# Reading a nanobody's interface with a DUF424 protein

The starting design is a nanobody modelled against a DUF424 domain-containing protein from Methanosarcinaceae. All three of its binding loops (CDRs) meet the target, mostly along its strands.

Target: MYLKIYKNGGHVLVAACDKEVLGKALKHGNSVVEINEAFYGEELASEEELQKALEEATTANLFGEKTIKCAIKCGLIDPDSVIVIDCVPHAQAFRV

Starting design: EVQLVESGGGLVQPGGSLRLSCAASGFDFDFSYISWVRQAPGKGLEWVATILVYMGFTDYVDSVKGRFTISRDNAKKSLYLQMNSLRAEDTAVYYCAKSLNFRFVSLSRGQGTLVTVSS

Computed backbone of the complex, before any changes:
């Protein structure tokens, strides 16, 4: 999985996606969503590294079935909040 | 329905400043990524900046870093783009748009506001 961590004040944003979806351009209505490496990262992370990052996250932005399953197991993502964009699952979470 | 209304454009000299506004309604403003994008005459859309509103995470295209600052007023459901040290290449129609991440996704956008940087 790809992983990038952002910090601002007391907030931690985790951006992550499945390996096979990085760089894809997904149709979403009249628009295209790119799973852009500038946002989701260029370096692979293990499932363990992702789980550790998600434990510290105050918000997450996730693409891909494997990545989202990991976040559901951590309790960060409600399965009912997952949407599908051009056959790729997407979810966001906020800890407020 | 998602609505985004831009304002604050105008004519300004090179090196000058403008502040653009975006009034948002019809969606969860605080937990949204909102982007400024621009379209120069005869060009395609260019992503300029994004904010994750509540938490204040921001990112900018390299050509505007250090010159533009995105900010928000959560009570007014409004987003701002402070543009300093303006250059002729900043001439464009500026739009705010709801997006899914720090890059442009044109889910909804307003009519735009024209910024002209000229002597």
């Amino acid at each position: 999985m790809y992983l990038k961590i952002y910090k601002n004040g007391g907030h931690v944003l985790v951006a992550a996606c499945d390996k096979e979806v990085l760089g894809k351009a997904l149709k979403h209505g009249n628009s295209v969503v790119e799973i852009n490496e500038a946002f989701y990262g260029e370096e692979l992370a293990s499932e363990e590294e992702l789980q550790k990052a998600l434990e510290e996250a105050t918000t997450a932005n996730l693409f891909g079935e494997k990545t989202i399953k990991c976040a559901i197991k951590c309790g960060l993502i409600d399965p009912d909040s997952v949407i599908v964009i051009d056959c790729v699952p997407h979810a966001q979470a906020f800890r407020v | 329905e998602v609505q985004l209304v831009e304002s604050g454009g105008g004519l300004v000299q090179p090196g000058g400043s403008l502040r653009l506004s975006c009034a948002a309604s019809g969606f969860d403003f605080d937990f949204s990524y909102i982007s400024w994008v621009r379209q120069a005459p005869g060009k395609g859309l260019e992503w300029v900046a994004t904010i994750l509103v509540y938490m204040g995470f921001t990112d900018y295209v390299d050509s505007v870093k250090g010159r533009f600052t995105i900010s928000r007023d959560n009570a007014k459901k409004s987003l701002y783009l402070q543009m300093n040290s303006l250059r002729a290449e900043d001439t464009a129609v500026y739009y705010c748009a709801k997006s899914l991440n720090f890059r442009f996704v044109s889910l909804s956008r307003g009519q735009g506001t024209l910024v002209t940087v000229s002597s």

Numbering is sequential along each chain and follows no antibody scheme. Target residues are always labelled as such, and all others belong to the binder.

In CDR1, Tyr33 hydrogen-bonds to target Asn61. In CDR2, Met55 and Phe57 lie around target His11, while in CDR3 the backbone of Leu100 bonds to target Asn61 and Gln92. Every structure and binding effect described here is computed, not measured. Each variant is compared with its parent, the best design so far.

## Phe31 to Leu and Tyr33 to Phe

Phe31 rests on target Phe94 and Val96. Besides making its hydrogen bond, Tyr33 touches target Phe39 and Gln92. Is this variant predicted to bind worse?

Result: Yes, far worse, and the parent stays. The variant cannot be placed reliably. Phe lacks the hydroxyl that bonds to target Asn61, a plausible cause, although the smaller Leu31 could contribute.

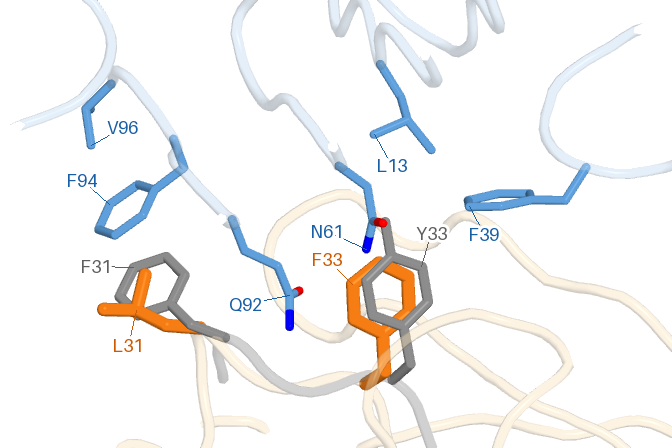
Tyr33 to Phe and Phe31 to Leu near target Asn61 and Phe94, with old side chains gray, new ones orange and target residues blue. These views use one predicted model apiece and draw its polar contacts as dashes; the text follows the consensus of the predictions, so the two can differ.

## Tyr54 to Val and Leu100 to Asp

Tyr54 in CDR2 touches target Val96, and the side chain of Leu100 meets target Val33. Do these changes render the modelled binder less effective?

Result: Yes, far less effective, so both are dropped. No dependable binding arrangement emerges. Burying a charged Asp against a nonpolar surface is probably costly, and Val has less reach than Tyr.

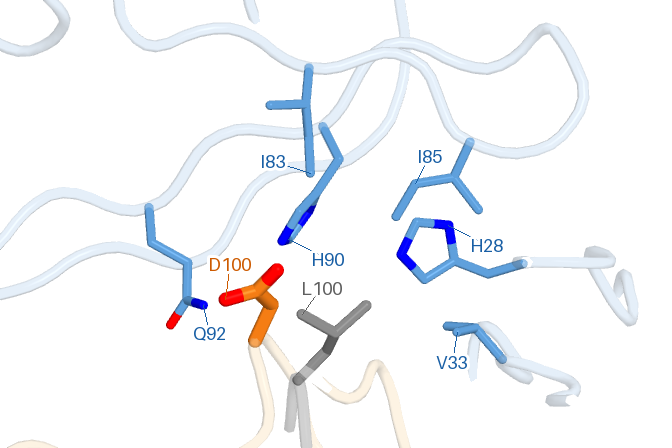
Leu100 to Asp near target His28, Val33, Ile85 and Gln92.

## Phe57 to Glu and Val105 to Thr

Phe57 spreads across target Tyr6, Lys7, Asn8, His11, Val12 and Leu13. Val105 in CDR3 only grazes target Ser31 and Val32. Is predicted binding better or worse than the parent's?

Result: Far worse, and the parent stands. The complex is too uncertain to interpret, but replacing a broadly engaged ring with a carboxylate seems the likelier cause.

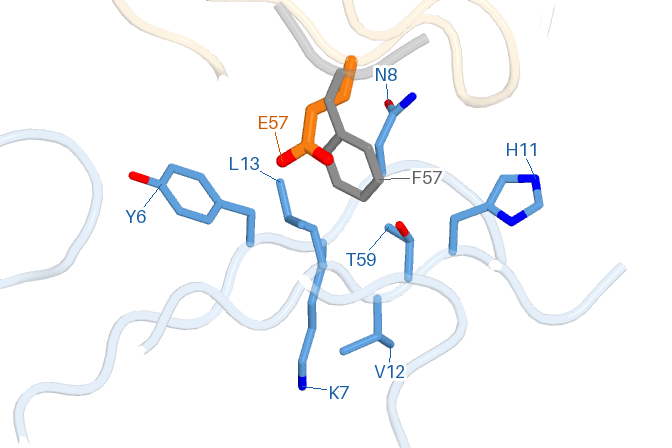
Phe57 to Glu, laid onto the parent's pose, near target Tyr6, His11 and Leu13.

## Met55 to Glu and Ser106 to His

Met55 touches target His11, Thr58, Thr59 and Phe94, and its backbone bonds to target Asn8. Ser106 in CDR3 brushes target Ser31. Is this variant expected to bind worse?

Result: No, about equally, and the parent is kept. Glu55 retains the backbone bond and contact with target His11 and Thr59, though both it and Leu52 lose target Phe94. A new backbone hydrogen bond between His106 and target Ser31 may compensate.

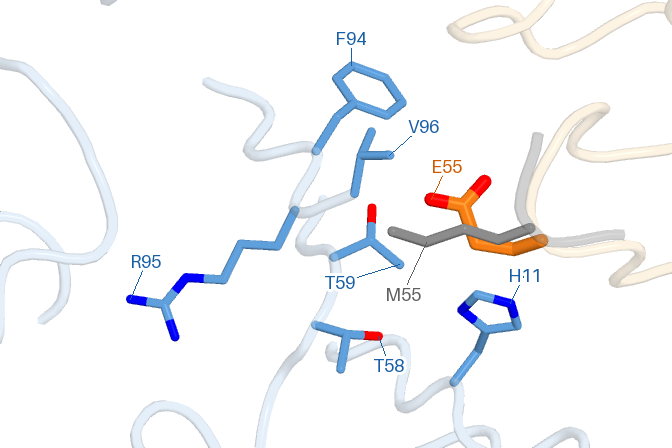
Met55 to Glu near target His11, Thr59 and Phe94.

## Phe31 to Asn and Leu107 to Glu

Phe31 covers target Phe94 and Val96, while Leu107 in CDR3 leans on target His28. Do these changes make the binder less effective in the prediction?

Result: No, more effective, and this variant becomes the parent. Asn31 still meets target Phe94, Glu107 skims target Asn30 and Val32, and Leu100 now reaches target His28. Polar residues may suit these apparently peripheral sites, but neither change can be credited alone.

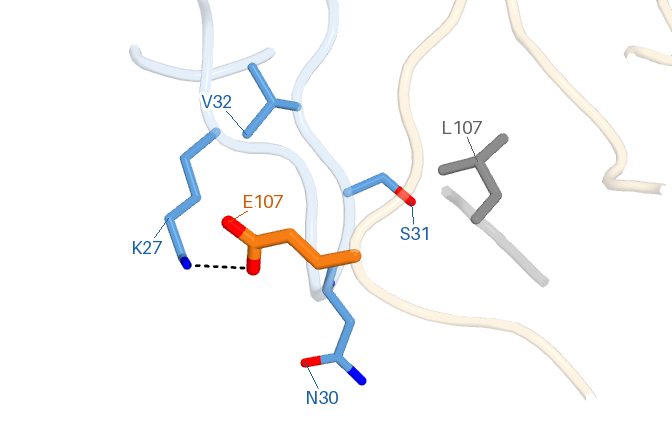
Leu107 to Glu near target Asn30 and Val32, with the old binder laid onto the new pose.

## Leu52 to Phe and Ser108 to Lys

Leu52 in CDR2 just reaches target Thr59 and Phe94, and Ser108 in CDR3 sits against target Asn30. Does the pair leave computed binding better or worse?

Result: Worse, so neither is kept. Phe52 engages target Leu13, Thr59 and Phe94, and Tyr54 gains a hydrogen bond to target His11. However, Met55 loses target Thr58 and Thr59, Phe57 loses target His11, and Lys108 finds no lasting partner. The added ring may displace its neighbours.

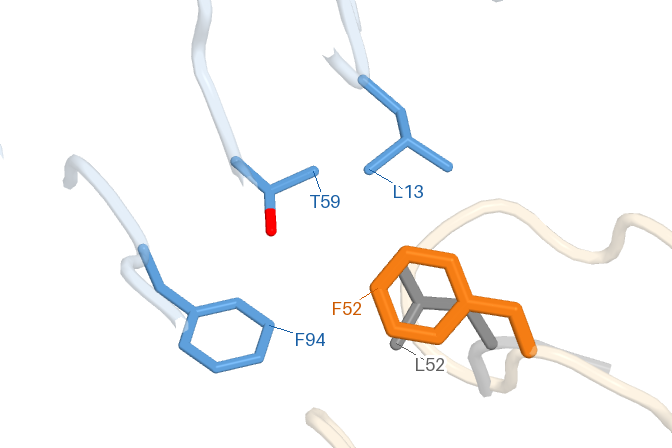
Leu52 to Phe near target Leu13, Thr59 and Phe94.

## Asn31 to Leu and Glu107 to Ser

Asn31 contacts target Phe94, and Glu107 lightly touches target Asn30 and Val32. Is this variant predicted to bind worse?

Result: No, about equally, and the parent remains. Leu31 keeps the same partner and Ser107 stays at the fringe. This tolerance of Leu31 suggests that Tyr33 to Phe was the damaging change in the first variant.

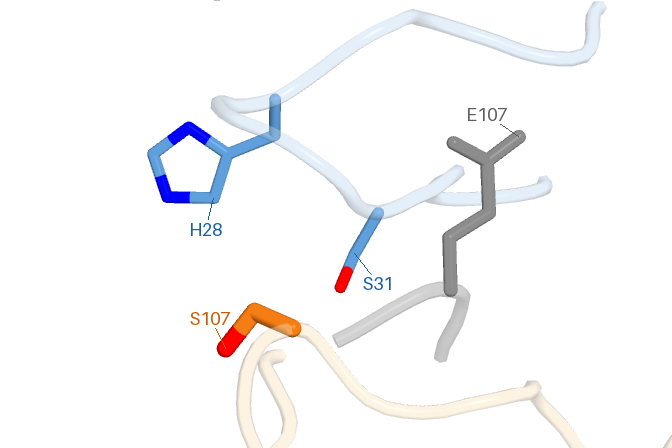
Glu107 to Ser near target His28 and Ser31, with the old binder laid onto the new pose.

## Asn31 to Gly and Phe57 to Pro

Asn31 meets target Phe94, while Phe57 covers the strands carrying target Tyr6 and Leu13. Do these changes render the modelled binder less effective?

Result: Yes, far less effective, and both are discarded. No convincing placement is found. Pro removes the aromatic surface and constrains the backbone, while Gly may loosen CDR1.

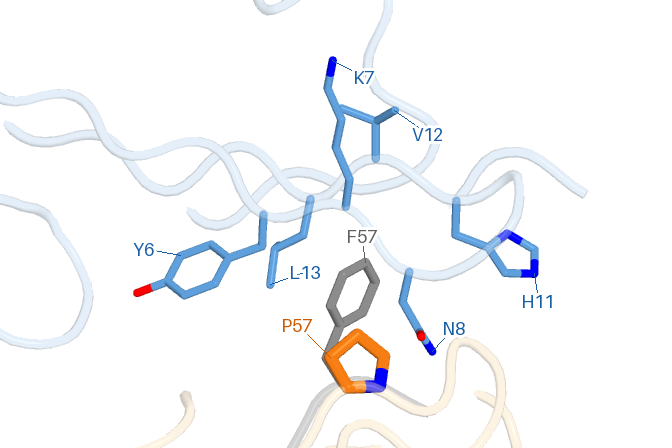
Phe57 to Pro, laid onto the parent's pose, near target Tyr6, His11 and Leu13.

## Met55 to Thr and Phe102 to Val

Met55 lies against target His11, Thr58 and Thr59. Phe102 in CDR3 meets target Phe39, on a helix. Is expected binding better or worse?

Result: Far worse, so the parent stays. The new contacts cannot be trusted. Both replacements are short and branch near the backbone, so either might fail to reach its partners.

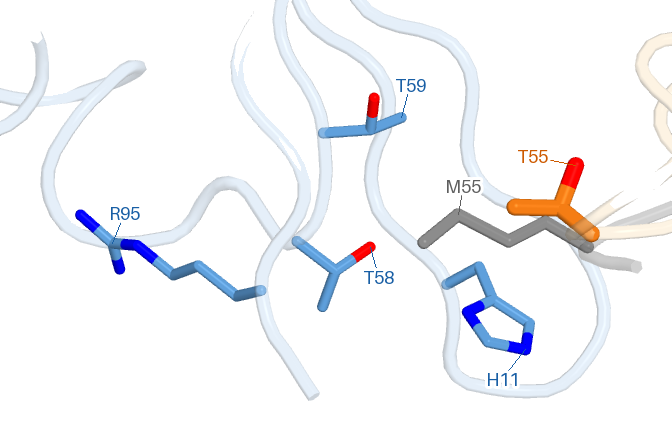
Met55 to Thr near target His11, Thr58 and Thr59.

## Tyr33 to Lys and Met55 to Gln

Tyr33 links target Phe39 and Asn61, and Met55 touches target His11, Thr58 and Thr59. Is this variant computed to bind worse?

Result: Yes, far worse, and it is set aside with its position on the target unresolved. Since position 55 accepts the similarly shaped Glu in an earlier variant, suspicion falls on Lys33, a flexible, charged substitute for a rigid ring.

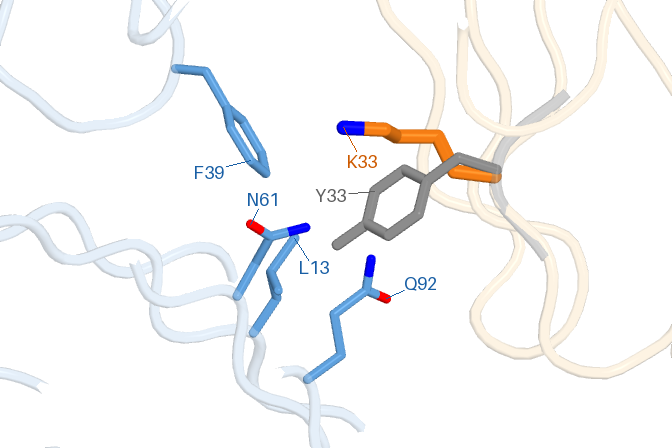
Tyr33 to Lys, laid onto the parent's pose, near target Phe39 and Asn61.

## Phe57 to Gln and Ser108 to Asn

Phe57 spans target Tyr6 to Asn8 and His11 to Leu13, while Ser108 touches target Asn30. Is the binder predicted to become less effective?

Result: Yes, less effective, and the parent stands. Gln57 holds only target Tyr6, and Asn108 makes glancing contact. Tyr54 picks up target His11 and Thr59, while Met55 trades target Thr58 and Thr59 for target Tyr6. This reshuffling apparently cannot replace the ring.

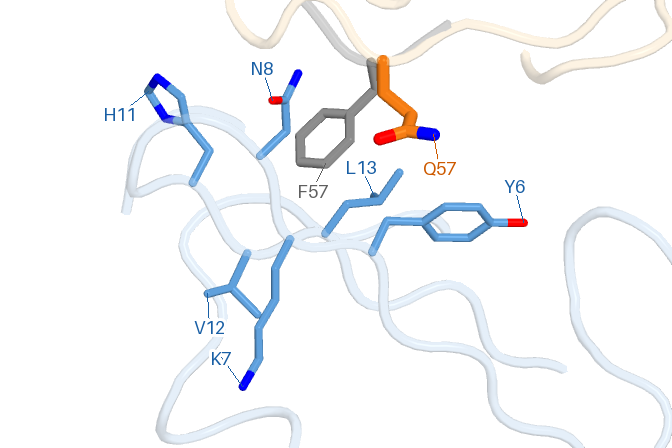
Phe57 to Gln near target Tyr6, His11 and Leu13.

## Asn31 to Gly and Phe57 to Leu

Asn31 adjoins target Phe94, and Phe57 lies over the patch around target Tyr6 and Leu13. Does this pair leave modelled binding better or worse?

Result: Far worse, and neither change is kept. No reliable complex forms in the model. Hydrophobicity alone may be insufficient at position 57, but the milder loss with Gln57 suggests that Gly31 could also hurt.

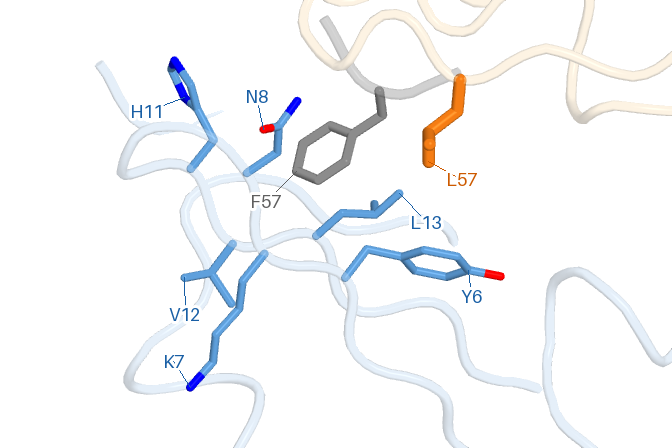
Phe57 to Leu near target Tyr6, Val12 and Leu13.

## Met55 to Phe and Phe104 to Gln

Met55 contacts target His11, Thr58 and Thr59, and Phe104 in CDR3 rests on target Ser31. Is this variant expected to bind worse?

Result: No, better, and it becomes the parent. Phe55 keeps the old contacts and adds target Phe94 and Arg95. Gln104 meets target Val33 and Tyr54 gains target His11, though Ser106 loses a hydrogen bond to target Ser31. The broad ring plausibly fills its site more fully, but Gln104 may share the credit.

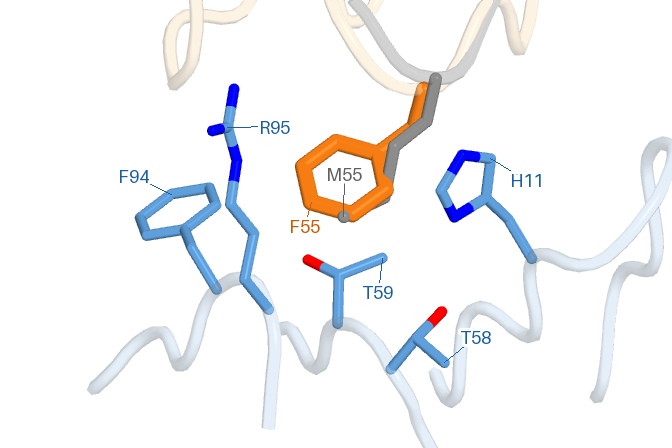
Met55 to Phe near target His11, Thr59, Phe94 and Arg95.

## Asp30 to Arg and Tyr33 to Ile

Asp30 in CDR1 has no consistent target partner, whereas Tyr33 engages target Phe39 and Asn61. Do these changes make the modelled binder less effective?

Result: Yes, far less effective, so the parent stays. The binding geometry is again uncertain. Ile offers neither ring nor hydroxyl, which fits the other losses at position 33, although the charge reversal at position 30 may contribute.

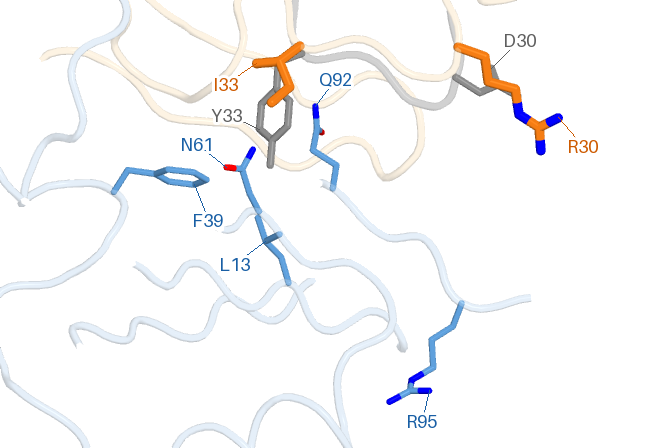
Tyr33 to Ile and Asp30 to Arg near target Phe39, Asn61 and Arg95.

## Phe55 to Lys and Gln104 to Ile

Phe55 sits among target His11, Thr58, Thr59, Phe94 and Arg95, and Gln104 touches target Val33. Is predicted binding better or worse than the parent's?

Result: Far worse, and both are dropped. The binder shifts, leaving Lys55 without a stable contact and Ile104 against target Leu76. Hydrogen bonds from Leu100 to target Gln92 and from Asn101 to target Glu34 disappear. Repulsion between Lys55 and target Arg95 is one possible cause, consistent with the tolerance of Glu55.

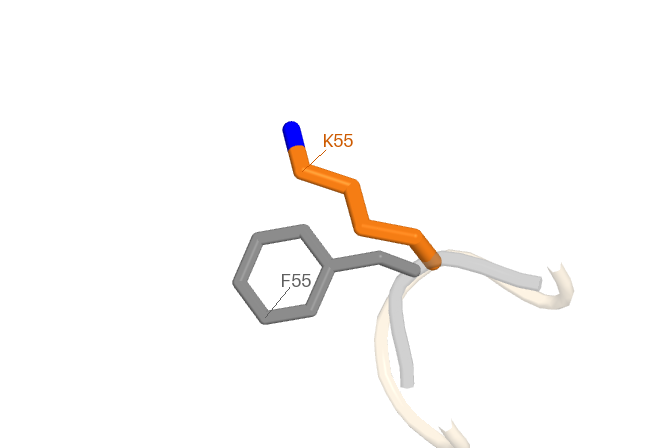
Phe55 to Lys, with the old binder laid onto the new pose and no target residue close enough to draw.

## Tyr54 to Gln and Phe55 to Ser

Both rings touch target His11, and Phe55 extends to target Thr58, Thr59, Phe94 and Arg95. Is this variant computed to bind worse?

Result: Yes, worse, and the parent remains. Ser55 keeps only target His11, and Gln54 merely skims the surface. The lost aromatic bulk probably leaves this patch poorly covered.

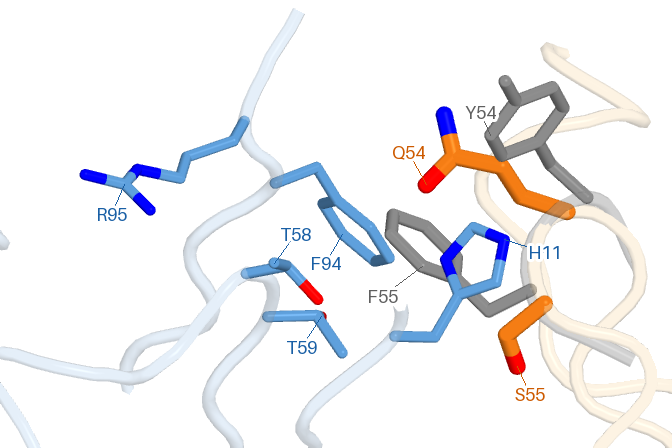
Phe55 to Ser and Tyr54 to Gln near target His11, Thr59 and Phe94.

## Gln104 to Leu and Ser106 to Tyr

Gln104 meets target Val33, and Ser106 grazes target Ser31. Are these changes expected to render the binder less effective?

Result: Yes, less effective, so neither is kept. Leu104 adds target Glu34, and Tyr106 hydrogen-bonds to target His28. Yet Asn101 loses its bond to the backbone of target Glu34, and Phe102 loses its backbone bond to target Asn36. The new contacts may pull CDR3 out of alignment.

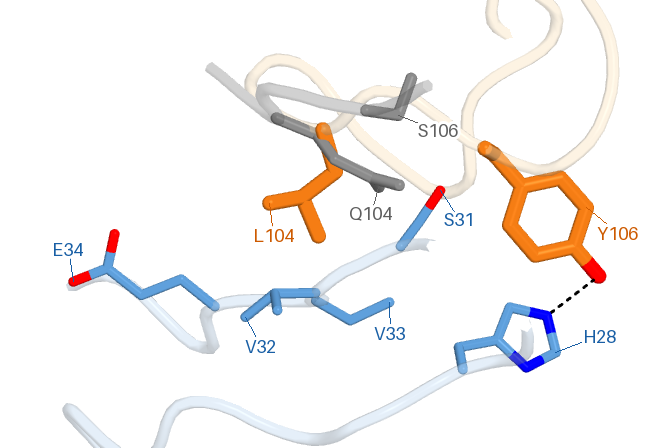
Gln104 to Leu and Ser106 to Tyr near target His28, Val33 and Glu34.

## Phe57 to Met and Glu107 to Asp

Phe57 covers the strands around target Tyr6 and Leu13, and in this parent Glu107 rests on target Asn30. Is modelled binding better or worse?

Result: Worse, and the parent stands. Met57 retains only target Tyr6, and the shorter Asp107 scarcely reaches target Asn30. Phe55 gains target Asn8 and Val12 but loses target Phe94. A flexible chain seems a poor replacement for the flat ring.

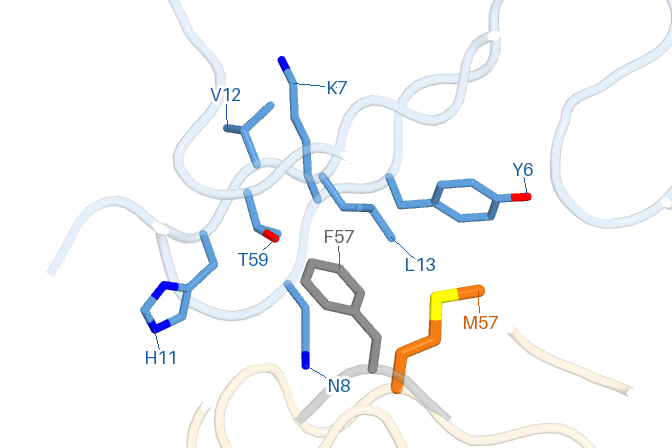
Phe57 to Met near target Tyr6, Asn8 and Leu13.

## Asp30 to Ser and Phe57 to Trp

Asp30 makes no lasting contact, while Phe57 spans target Tyr6 to Asn8 and His11 to Leu13. Is this variant predicted to bind worse?

Result: Yes, worse, and the parent is retained. Ser30 stays unengaged, and Trp57 loses target Tyr6 and Lys7. Phe55 gives up target Phe94 and its backbone bond to target Asn8, while Tyr54 leaves target His11. The larger ring probably crowds CDR2.

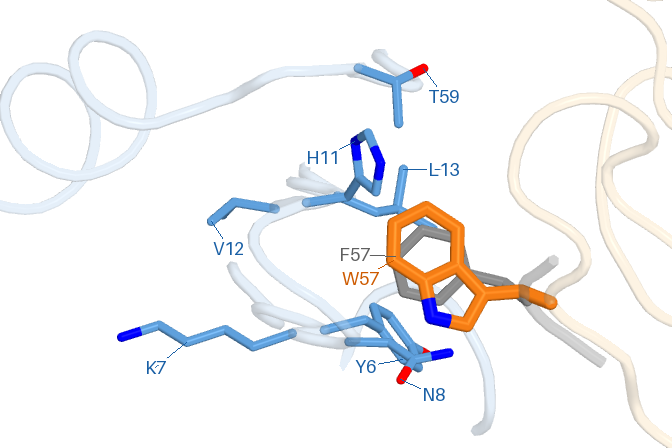
Phe57 to Trp near target Tyr6, Asn8 and His11.

## The best design and what the target favors

The best design carries Phe31 to Asn, Met55 to Phe, Phe104 to Gln and Leu107 to Glu. It is predicted to bind far better than the start, with moderate confidence in its interface.

Final design: EVQLVESGGGLVQPGGSLRLSCAASGFDFDNSYISWVRQAPGKGLEWVATILVYFGFTDYVDSVKGRFTISRDNAKKSLYLQMNSLRAEDTAVYYCAKSLNFRQVSESRGQGTLVTVSS

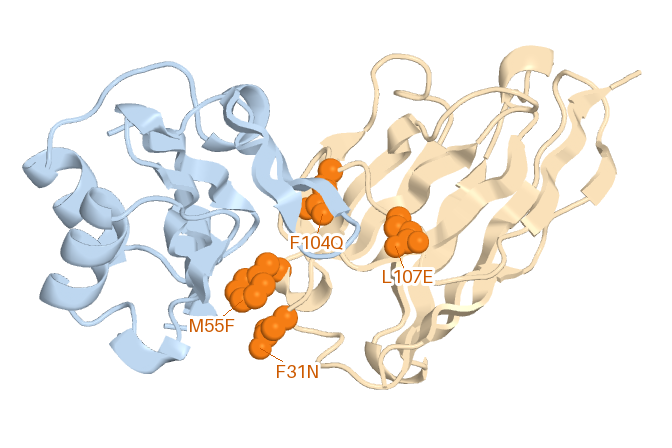
The final complex, with the target pale blue, the binder pale orange and side chains that differ from the start as orange spheres.

Because changes come in pairs, preferences at single positions are inferences. The predictions most consistently favor Tyr33, whose ring meets target Phe39 while its hydroxyl bonds to target Asn61, and Phe57, which covers the strands around target Tyr6 and Leu13. Every variant replacing either fares worse, even with another aromatic residue.

Position 55 is more permissive. The predictions favor Phe reaching from target His11 to target Phe94 and Arg95, tolerate Met or Glu, and disfavor variants with Lys or short side chains.

In CDR3, they favor nonpolar Leu100 and aromatic Phe102, with the loop's hydrogen bonds to target Glu34, Asn36, Asn61 and Gln92 intact. Positions 31, 104 and 107 can be polar. The predictions argue against Asp at position 100, possibly against Gly at position 31, and against added bulk, such as Phe52 or Tyr106, when its new contacts come at the expense of established ones.